Student: The binder covers a patch of loops, short helices and strand that mixes greasy and polar side chains. The target is a cyanovirin-N domain-containing protein from Colletotrichum, and its partner is a 63-residue minibinder.

Target: MIFRDIKVLGHFVVLCSVLNHASGQQQVSQLVQREPSVQPREFLLSCVDWGTLKDAKYNMAAYCRTTTGNWTWSVLDLNHCLVNNNGTLIAQDEGYFFLTADSCSSDNATTSWANYKCSTKAIERSGGNIDHDIDLNGVVGNDNGTLVCGSHAYKGRVLSQEQVHWSKDGIVVS

Starting binder: MVDEVIEEAVREGRVLEITKEQFLELVERILEEGGKLRRKGKVIFAFQVNGKYYIEAEDEEDV

A model of the two together, with the target as the first chain:
Amino acid sequence: MIFRDIKVLGHFVVLCSVLNHASGQQQVSQLVQREPSVQPREFLLSCVDWGTLKDAKYNMAAYCRTTTGNWTWSVLDLNHCLVNNNGTLIAQDEGYFFLTADSCSSDNATTSWANYKCSTKAIERSGGNIDHDIDLNGVVGNDNGTLVCGSHAYKGRVLSQEQVHWSKDGIVVS
Amino acid sequence: MVDEVIEEAVREGRVLEITKEQFLELVERILEEGGKLRRKGKVIFAFQVNGKYYIEAEDEEDV
Repeated sequence: MIFRDIKVLGHFVVLCSVLNHASGQQQVSQLVQREPSVQPREFLLSCVDWGTLKDAKYNMAAYCRTTTGNWTWSVLDLNHCLVNNNGTLIAQDEGYFFLTADSCSSDNATTSWANYKCSTKAIERSGGNIDHDIDLNGVVGNDNGTLVCGSHAYKGRVLSQEQVHWSKDGIVVS
Repeated sequence: MVDEVIEEAVREGRVLEITKEQFLELVERILEEGGKLRRKGKVIFAFQVNGKYYIEAEDEEDV
């Protein structure tokens, strides 16, 4: 159960030099007493079958492993994860990228990166949008089977397996 | 270079800087209308650049 500052021998275990001595800053790693159950990025390490929703391309879904070894579907609204920074898609909490982007598509052909591409608008760029990609594996993670993103671990919504169907144009959630 | 474009647009009144709170108050209306903000039927863009929040200035006075 408890990681418990286990200790401190190189591996430190937790218990050994835990008295609050003046040099506590040098052991910052031992001061992390809460082990996050959240994998904040790199969702592809523990999720499969991801894609964007057919009728709402700013939503992604994936089938992710839980901490107990089960698997759950979830859907995540990427507006909470990305911003269109004047034409460039980048990770940013509550960026609401889709206000100024459209024609988004996902490419799940590889297992090492998760390409997501949109036509993005930039202020003062007359003539229209241009395509811009981002690797969602650098943005999206897995919290015990549920997709997450951002510095505050914005959490998606769990889906039952019966709600999820594939089509050639994306994932359909019923 | 992006900073210079936005700064000129603000200086010339083509966009207005708004607060994060103001931006977030607009978000639900924007998403309900298909990702577009409307004032008097005209589509107006609200957006973020480099951690600051902006809205396109209107060309005509409000009613």

Tutor: All structures and binding outcomes here are predictions from modelled complexes, not measurements. Each step makes one replacement in the working design, the best binder so far.

Student: Take valine 49 to serine, on the binder's second strand, against target Asn86. If built, would it beat the starting design?

Tutor: Probably not; it would fall short. No reliable bound arrangement emerges, so I can only infer that valine's nonpolar branches matter.

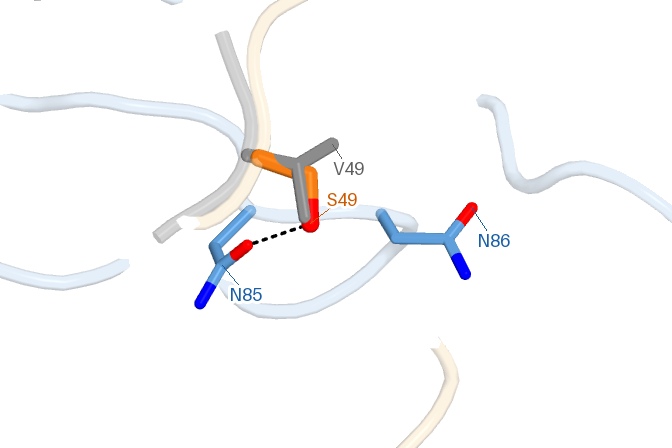
Valine 49 (gray) to serine (orange), near target Asn85 and Asn86 (blue). Only one of the repeated predictions is pictured each time, with dashes for its possible hydrogen bonds; the description keeps to bonds found in a majority of the models.

Student: On that strand, Phe45 rests against target Thr100 and Lys121. Is phenylalanine 45 to tyrosine tolerated?

Tutor: Yes, and predicted affinity even improves, so it enters the working design. Tyrosine keeps both partners, and binder Phe47 now reaches them too, though some contacts with target Ile123 and Glu124 disappear. The strand may settle more snugly.

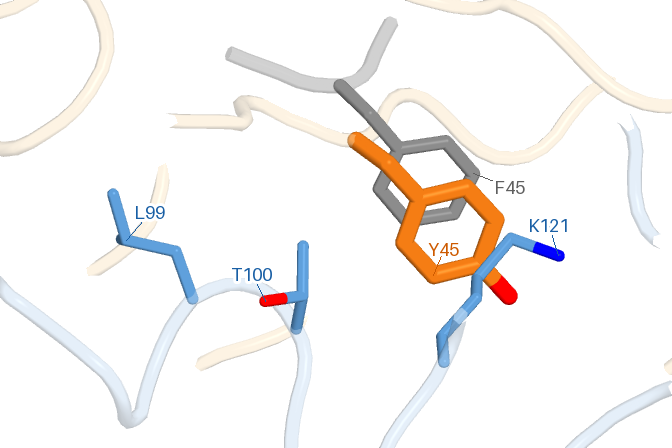
Phenylalanine 45 to tyrosine, with target Leu99, Thr100 and Lys121.

Student: Ile30, on the binder's second helix, touches target Leu99. Would isoleucine 30 to threonine make binding worse or better?

Tutor: Better, by prediction, and it is kept. Threonine touches target Phe98 as well as Leu99, and binder Arg14 regains a salt bridge to target Glu124. A smaller side chain may let the helix approach Phe98.

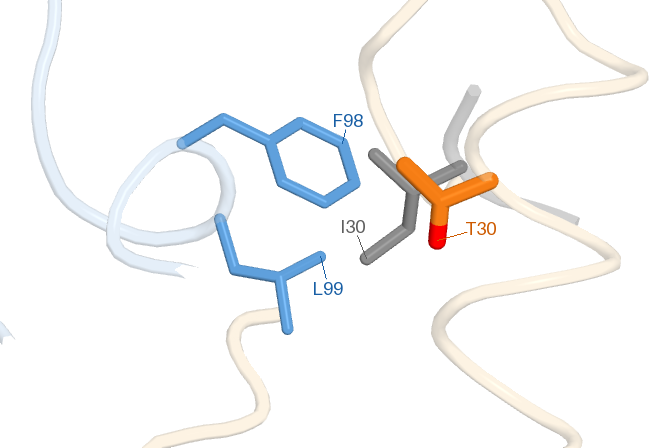
Isoleucine 30 to threonine, with target Phe98 and Leu99.

Student: Back on the second strand, Phe47 leans on target Ile123. Verdict on phenylalanine 47 to leucine?

Tutor: Strongly detrimental in the model, with no convincing placement on the target. The broad ring probably fills space that leucine cannot.

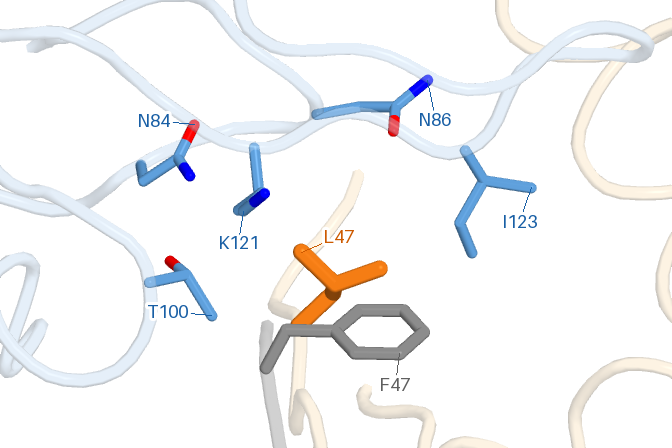
Phenylalanine 47 to leucine, with target Thr100, Lys121 and Ile123.

Student: Should I expect valine 49 to histidine, at the contact with target Asn86, to boost binding?

Tutor: No, expect a steep decline. Histidine hydrogen-bonds to target Asn85, but the binder shifts, and its Val27 and Thr30 leave target Phe98. Together with serine, this suggests a preference for something compact and nonpolar.

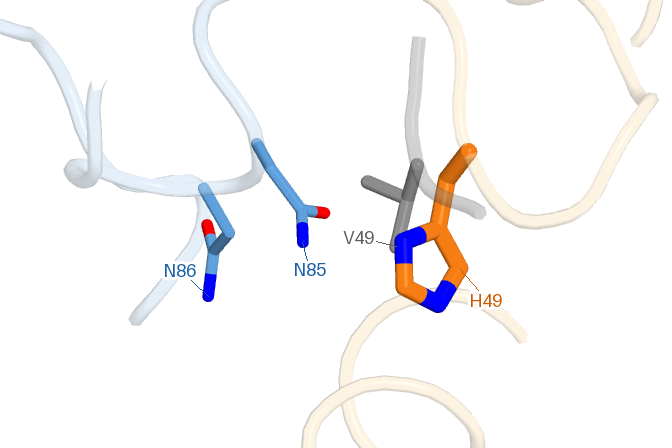
Valine 49 to histidine, with target Asn85 and Asn86.

Student: Ala46, on the same strand, only grazes target Leu99 and Thr100. Would an alanine 46 to valine variant beat the working design?

Tutor: Probably not; it would fall far short. Valine makes hardly any contact either, while binder Phe23 loses target Tyr96 and the Arg14 salt bridge breaks. Extra bulk may disturb how the binder sits.

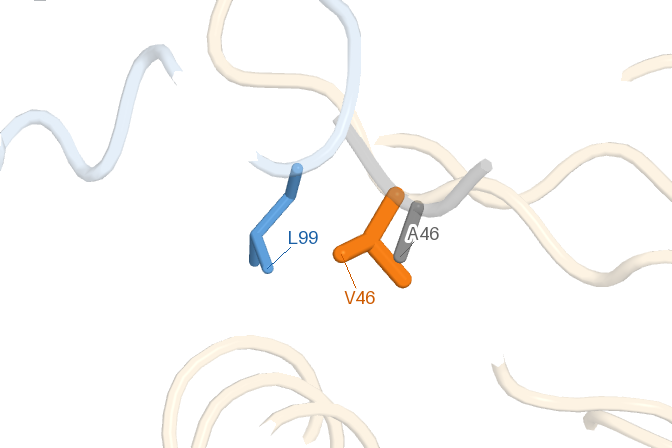
Alanine 46 to valine near target Leu99, with the old binder superimposed on the new pose.

Student: At that lightly touching position, is alanine 46 to glutamate tolerated?

Tutor: No, predicted affinity drops. Glutamate lies against target Leu99, but the binder's second helix loses contacts with target Tyr96 and Phe98. Size, and perhaps charge, seems unwelcome beside this greasy patch.

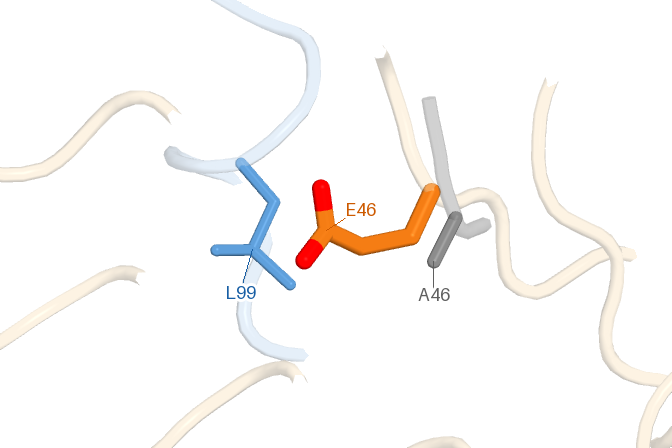
Alanine 46 to glutamate, with target Leu99.

Student: Would alanine 46 to arginine, in the same spot, be worse or better?

Tutor: Much worse, the prediction says, and no dependable complex forms. Neutral, negative and positive replacements all lose, pointing to limited room.

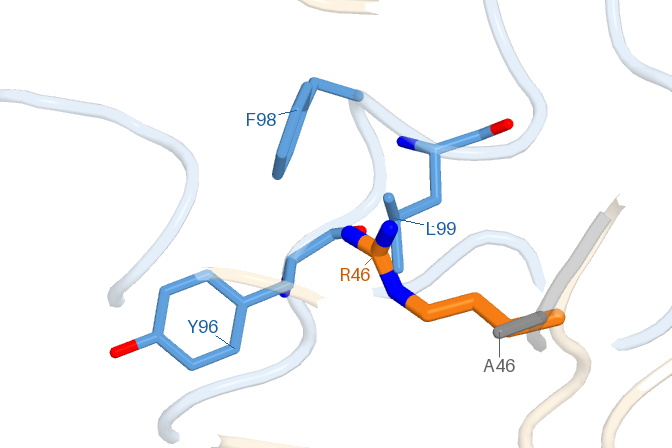
Alanine 46 to arginine, superimposed on the earlier design's pose, with target Tyr96, Phe98 and Leu99.

Student: Leu31, on the binder's second helix, contacts target Phe98. Verdict on leucine 31 to tyrosine?

Tutor: Highly beneficial in the model, and it joins the working design. Tyrosine lies against target Tyr96 and Phe98 and hydrogen-bonds to target Asp77 and Asn79. A ring with a polar tip seems suited to this boundary between aromatic and polar surface.

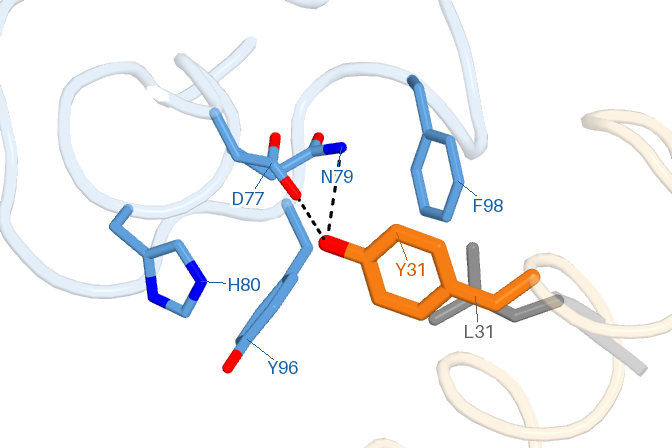
Leucine 31 to tyrosine, with target Asp77, Asn79, Tyr96 and Phe98.

Student: On that helix, Phe23 nestles against target Tyr96 and Leu99. Should I expect a boost from phenylalanine 23 to glutamate?

Tutor: No, expect a large decline. Glutamate keeps Leu99 but loses Tyr96, and probably pays for shedding water beside a nonpolar surface.

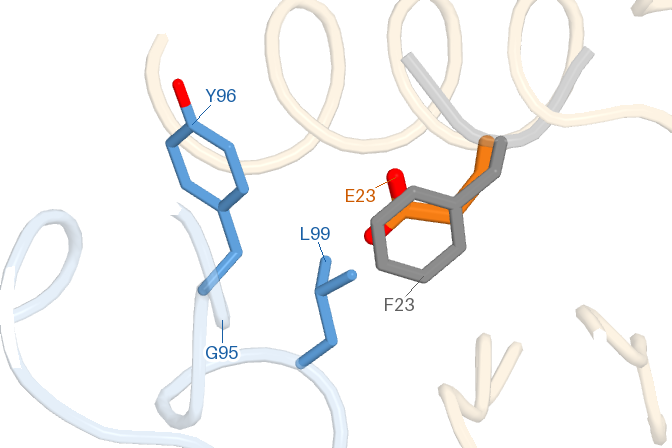
Phenylalanine 23 to glutamate, with target Gly95, Tyr96 and Leu99.

Student: Glu58, on the binder's third strand, forms a salt bridge with target Lys121. Would glutamate 58 to leucine beat the working design?

Tutor: Probably not; they'd be about even, so glutamate stays. Leucine rests against Lys121, and contact with lysine's hydrocarbon stem may offset the lost charge pair.

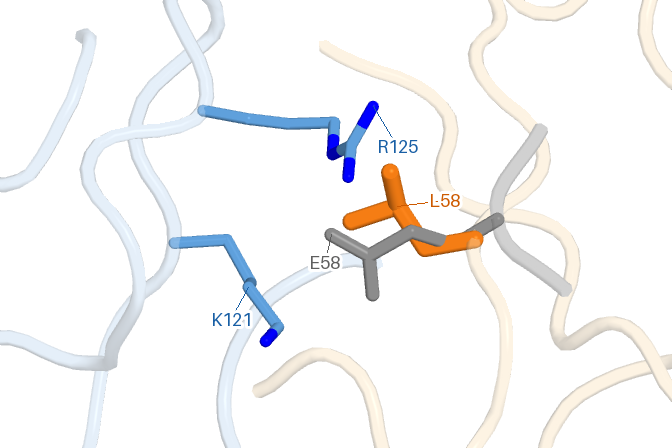
Glutamate 58 to leucine, with target Lys121 and Arg125.

Student: Glu28, on the binder's second helix, has no lasting target contact. Is glutamate 28 to lysine tolerated?

Tutor: No, modelled affinity falls. Lysine finds no steady partner either, and elsewhere the binder's bonds to target Lys121 and Glu124 from its third strand disappear. Local contacts don't explain this.

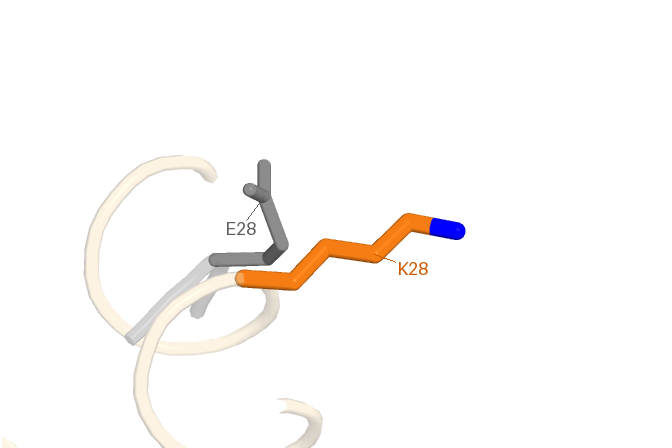
Glutamate 28 to lysine, with no target residue near enough to draw.

Student: Glu56, on the third strand, hydrogen-bonds to the backbone of target Glu124, despite their like charges. Would glutamate 56 to tyrosine be worse or better?

Tutor: Worse, as computed. Tyrosine touches target Ser126 instead. Losing the hydrogen bond may cost more than easing the repulsion saves.

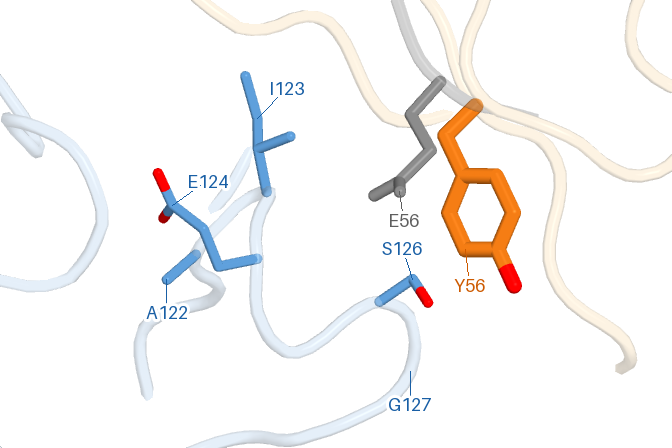
Glutamate 56 to tyrosine, with target Glu124 and Ser126.

Student: Binder Tyr45 sits against target Thr100 and Lys121. Verdict on tyrosine 45 to valine?

Tutor: Predicted to be very detrimental. Valine keeps only Lys121, and the binder's Glu58 salt bridge goes too. Spanning both target residues seems to take a ring, as phenylalanine and tyrosine both manage it.

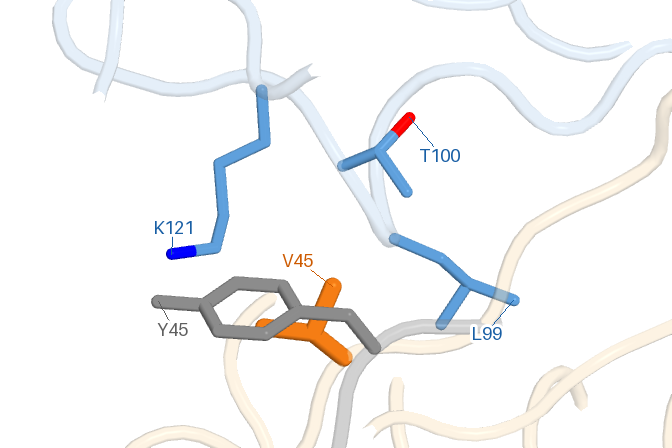
Tyrosine 45 to valine, with target Leu99, Thr100 and Lys121.

Student: Returning to binder Glu56 and its bond to the target backbone, should I expect a boost from glutamate 56 to methionine?

Tutor: No, expect a decline. Methionine reaches target Lys121 but, like tyrosine, gives up the hydrogen bond, which strengthens the case that it matters.

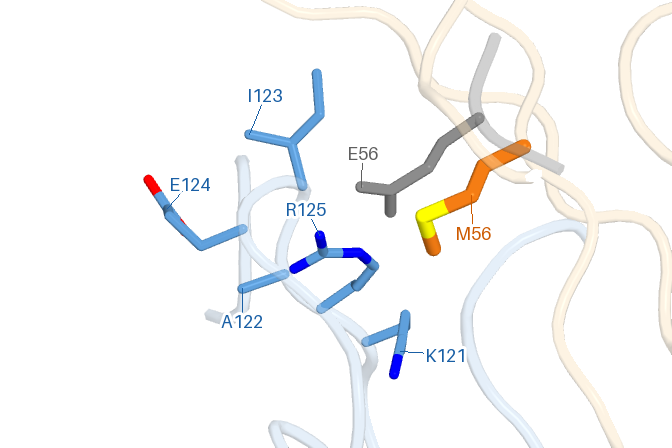
Glutamate 56 to methionine, with target Lys121 and Glu124.

Student: Binder Tyr31 bonds to target Asp77 and Asn79 and touches Tyr96 and Phe98. Would tyrosine 31 to phenylalanine beat the working design?

Tutor: Probably not; it would trail badly. The ring now meets target Asn79 and Leu99, without the hydrogen bonds. Only the hydroxyl is removed, so that group likely anchors the ring.

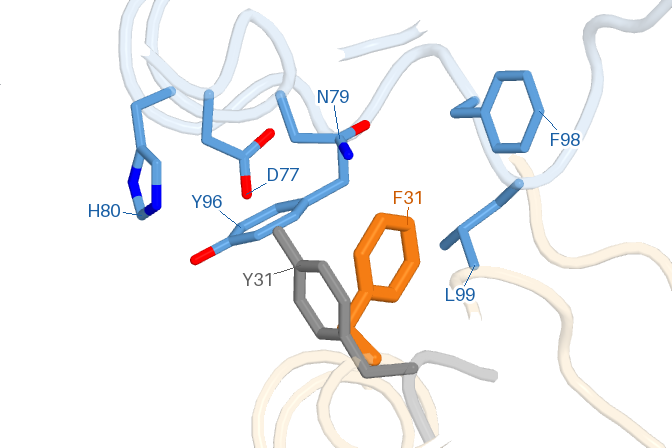
Tyrosine 31 to phenylalanine, with target Asp77, Asn79, Phe98 and Leu99.

Student: Is phenylalanine 23 to valine tolerated, where the ring meets target Tyr96 and Leu99?

Tutor: No, predicted affinity falls sharply, and the binder's placement becomes uncertain. Since both valine and glutamate lose, the ring's size and shape probably count, beyond its greasiness.

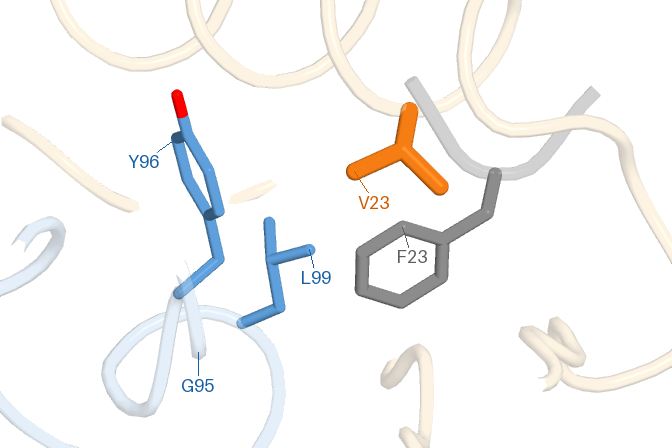
Phenylalanine 23 to valine, with target Gly95, Tyr96 and Leu99.

Student: Gly35, in a binder loop, just brushes target Phe98. Would glycine 35 to methionine make binding worse or better?

Tutor: Worse, in the model. Methionine reaches target Tyr58, Phe98 and Leu99, but binder Thr30 and Tyr31 lose Phe98, and Tyr31 also loses target Tyr96. The new contacts seem to displace more useful ones.

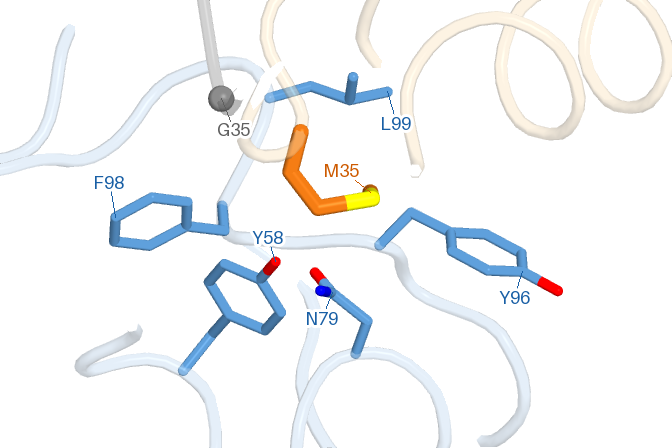
Glycine 35 to methionine, with target Tyr58, Tyr96, Phe98 and Leu99.

Student: Which design comes out best?

Tutor: The one combining phenylalanine 45 to tyrosine, isoleucine 30 to threonine and leucine 31 to tyrosine. It is predicted to bind far better than the start, with a confidently modelled interface.

Final binder: MVDEVIEEAVREGRVLEITKEQFLELVERTYEEGGKLRRKGKVIYAFQVNGKYYIEAEDEEDV

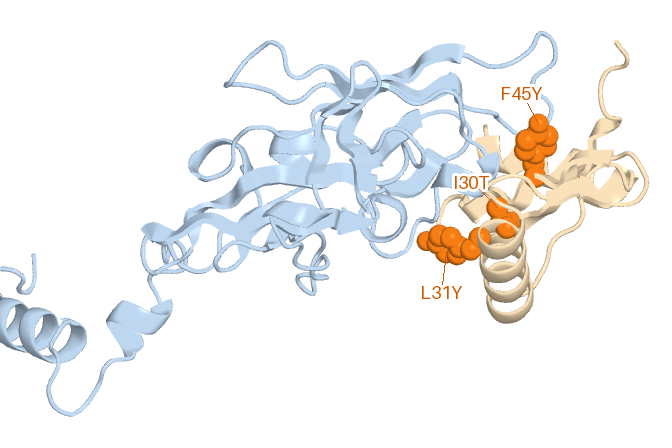
The final complex, with the target pale blue, the binder pale orange and side chains that differ from the start as orange spheres.

Student: So what does this target want from a binder?

Tutor: The predictions favor covering target Tyr96, Phe98 and Leu99 with a helix carrying phenylalanine at 23, the compact threonine at 30, and tyrosine at 31, whose hydroxyl reaches target Asp77 and Asn79. Along target Thr100, Lys121 and Ile123, they favor rings at binder positions 45 and 47, with tyrosine preferred at 45. Valine suits 49, beside target Asn86, and glutamate suits 56, bonding to the target backbone, while 58 accepts glutamate or leucine.

They argue against shrinking those rings, enlarging binder Ala46 or Gly35, making 49 polar, or reversing the charge at 28. Above all, they discourage gaining a new contact at the expense of the existing aromatic packing and hydrogen bonds.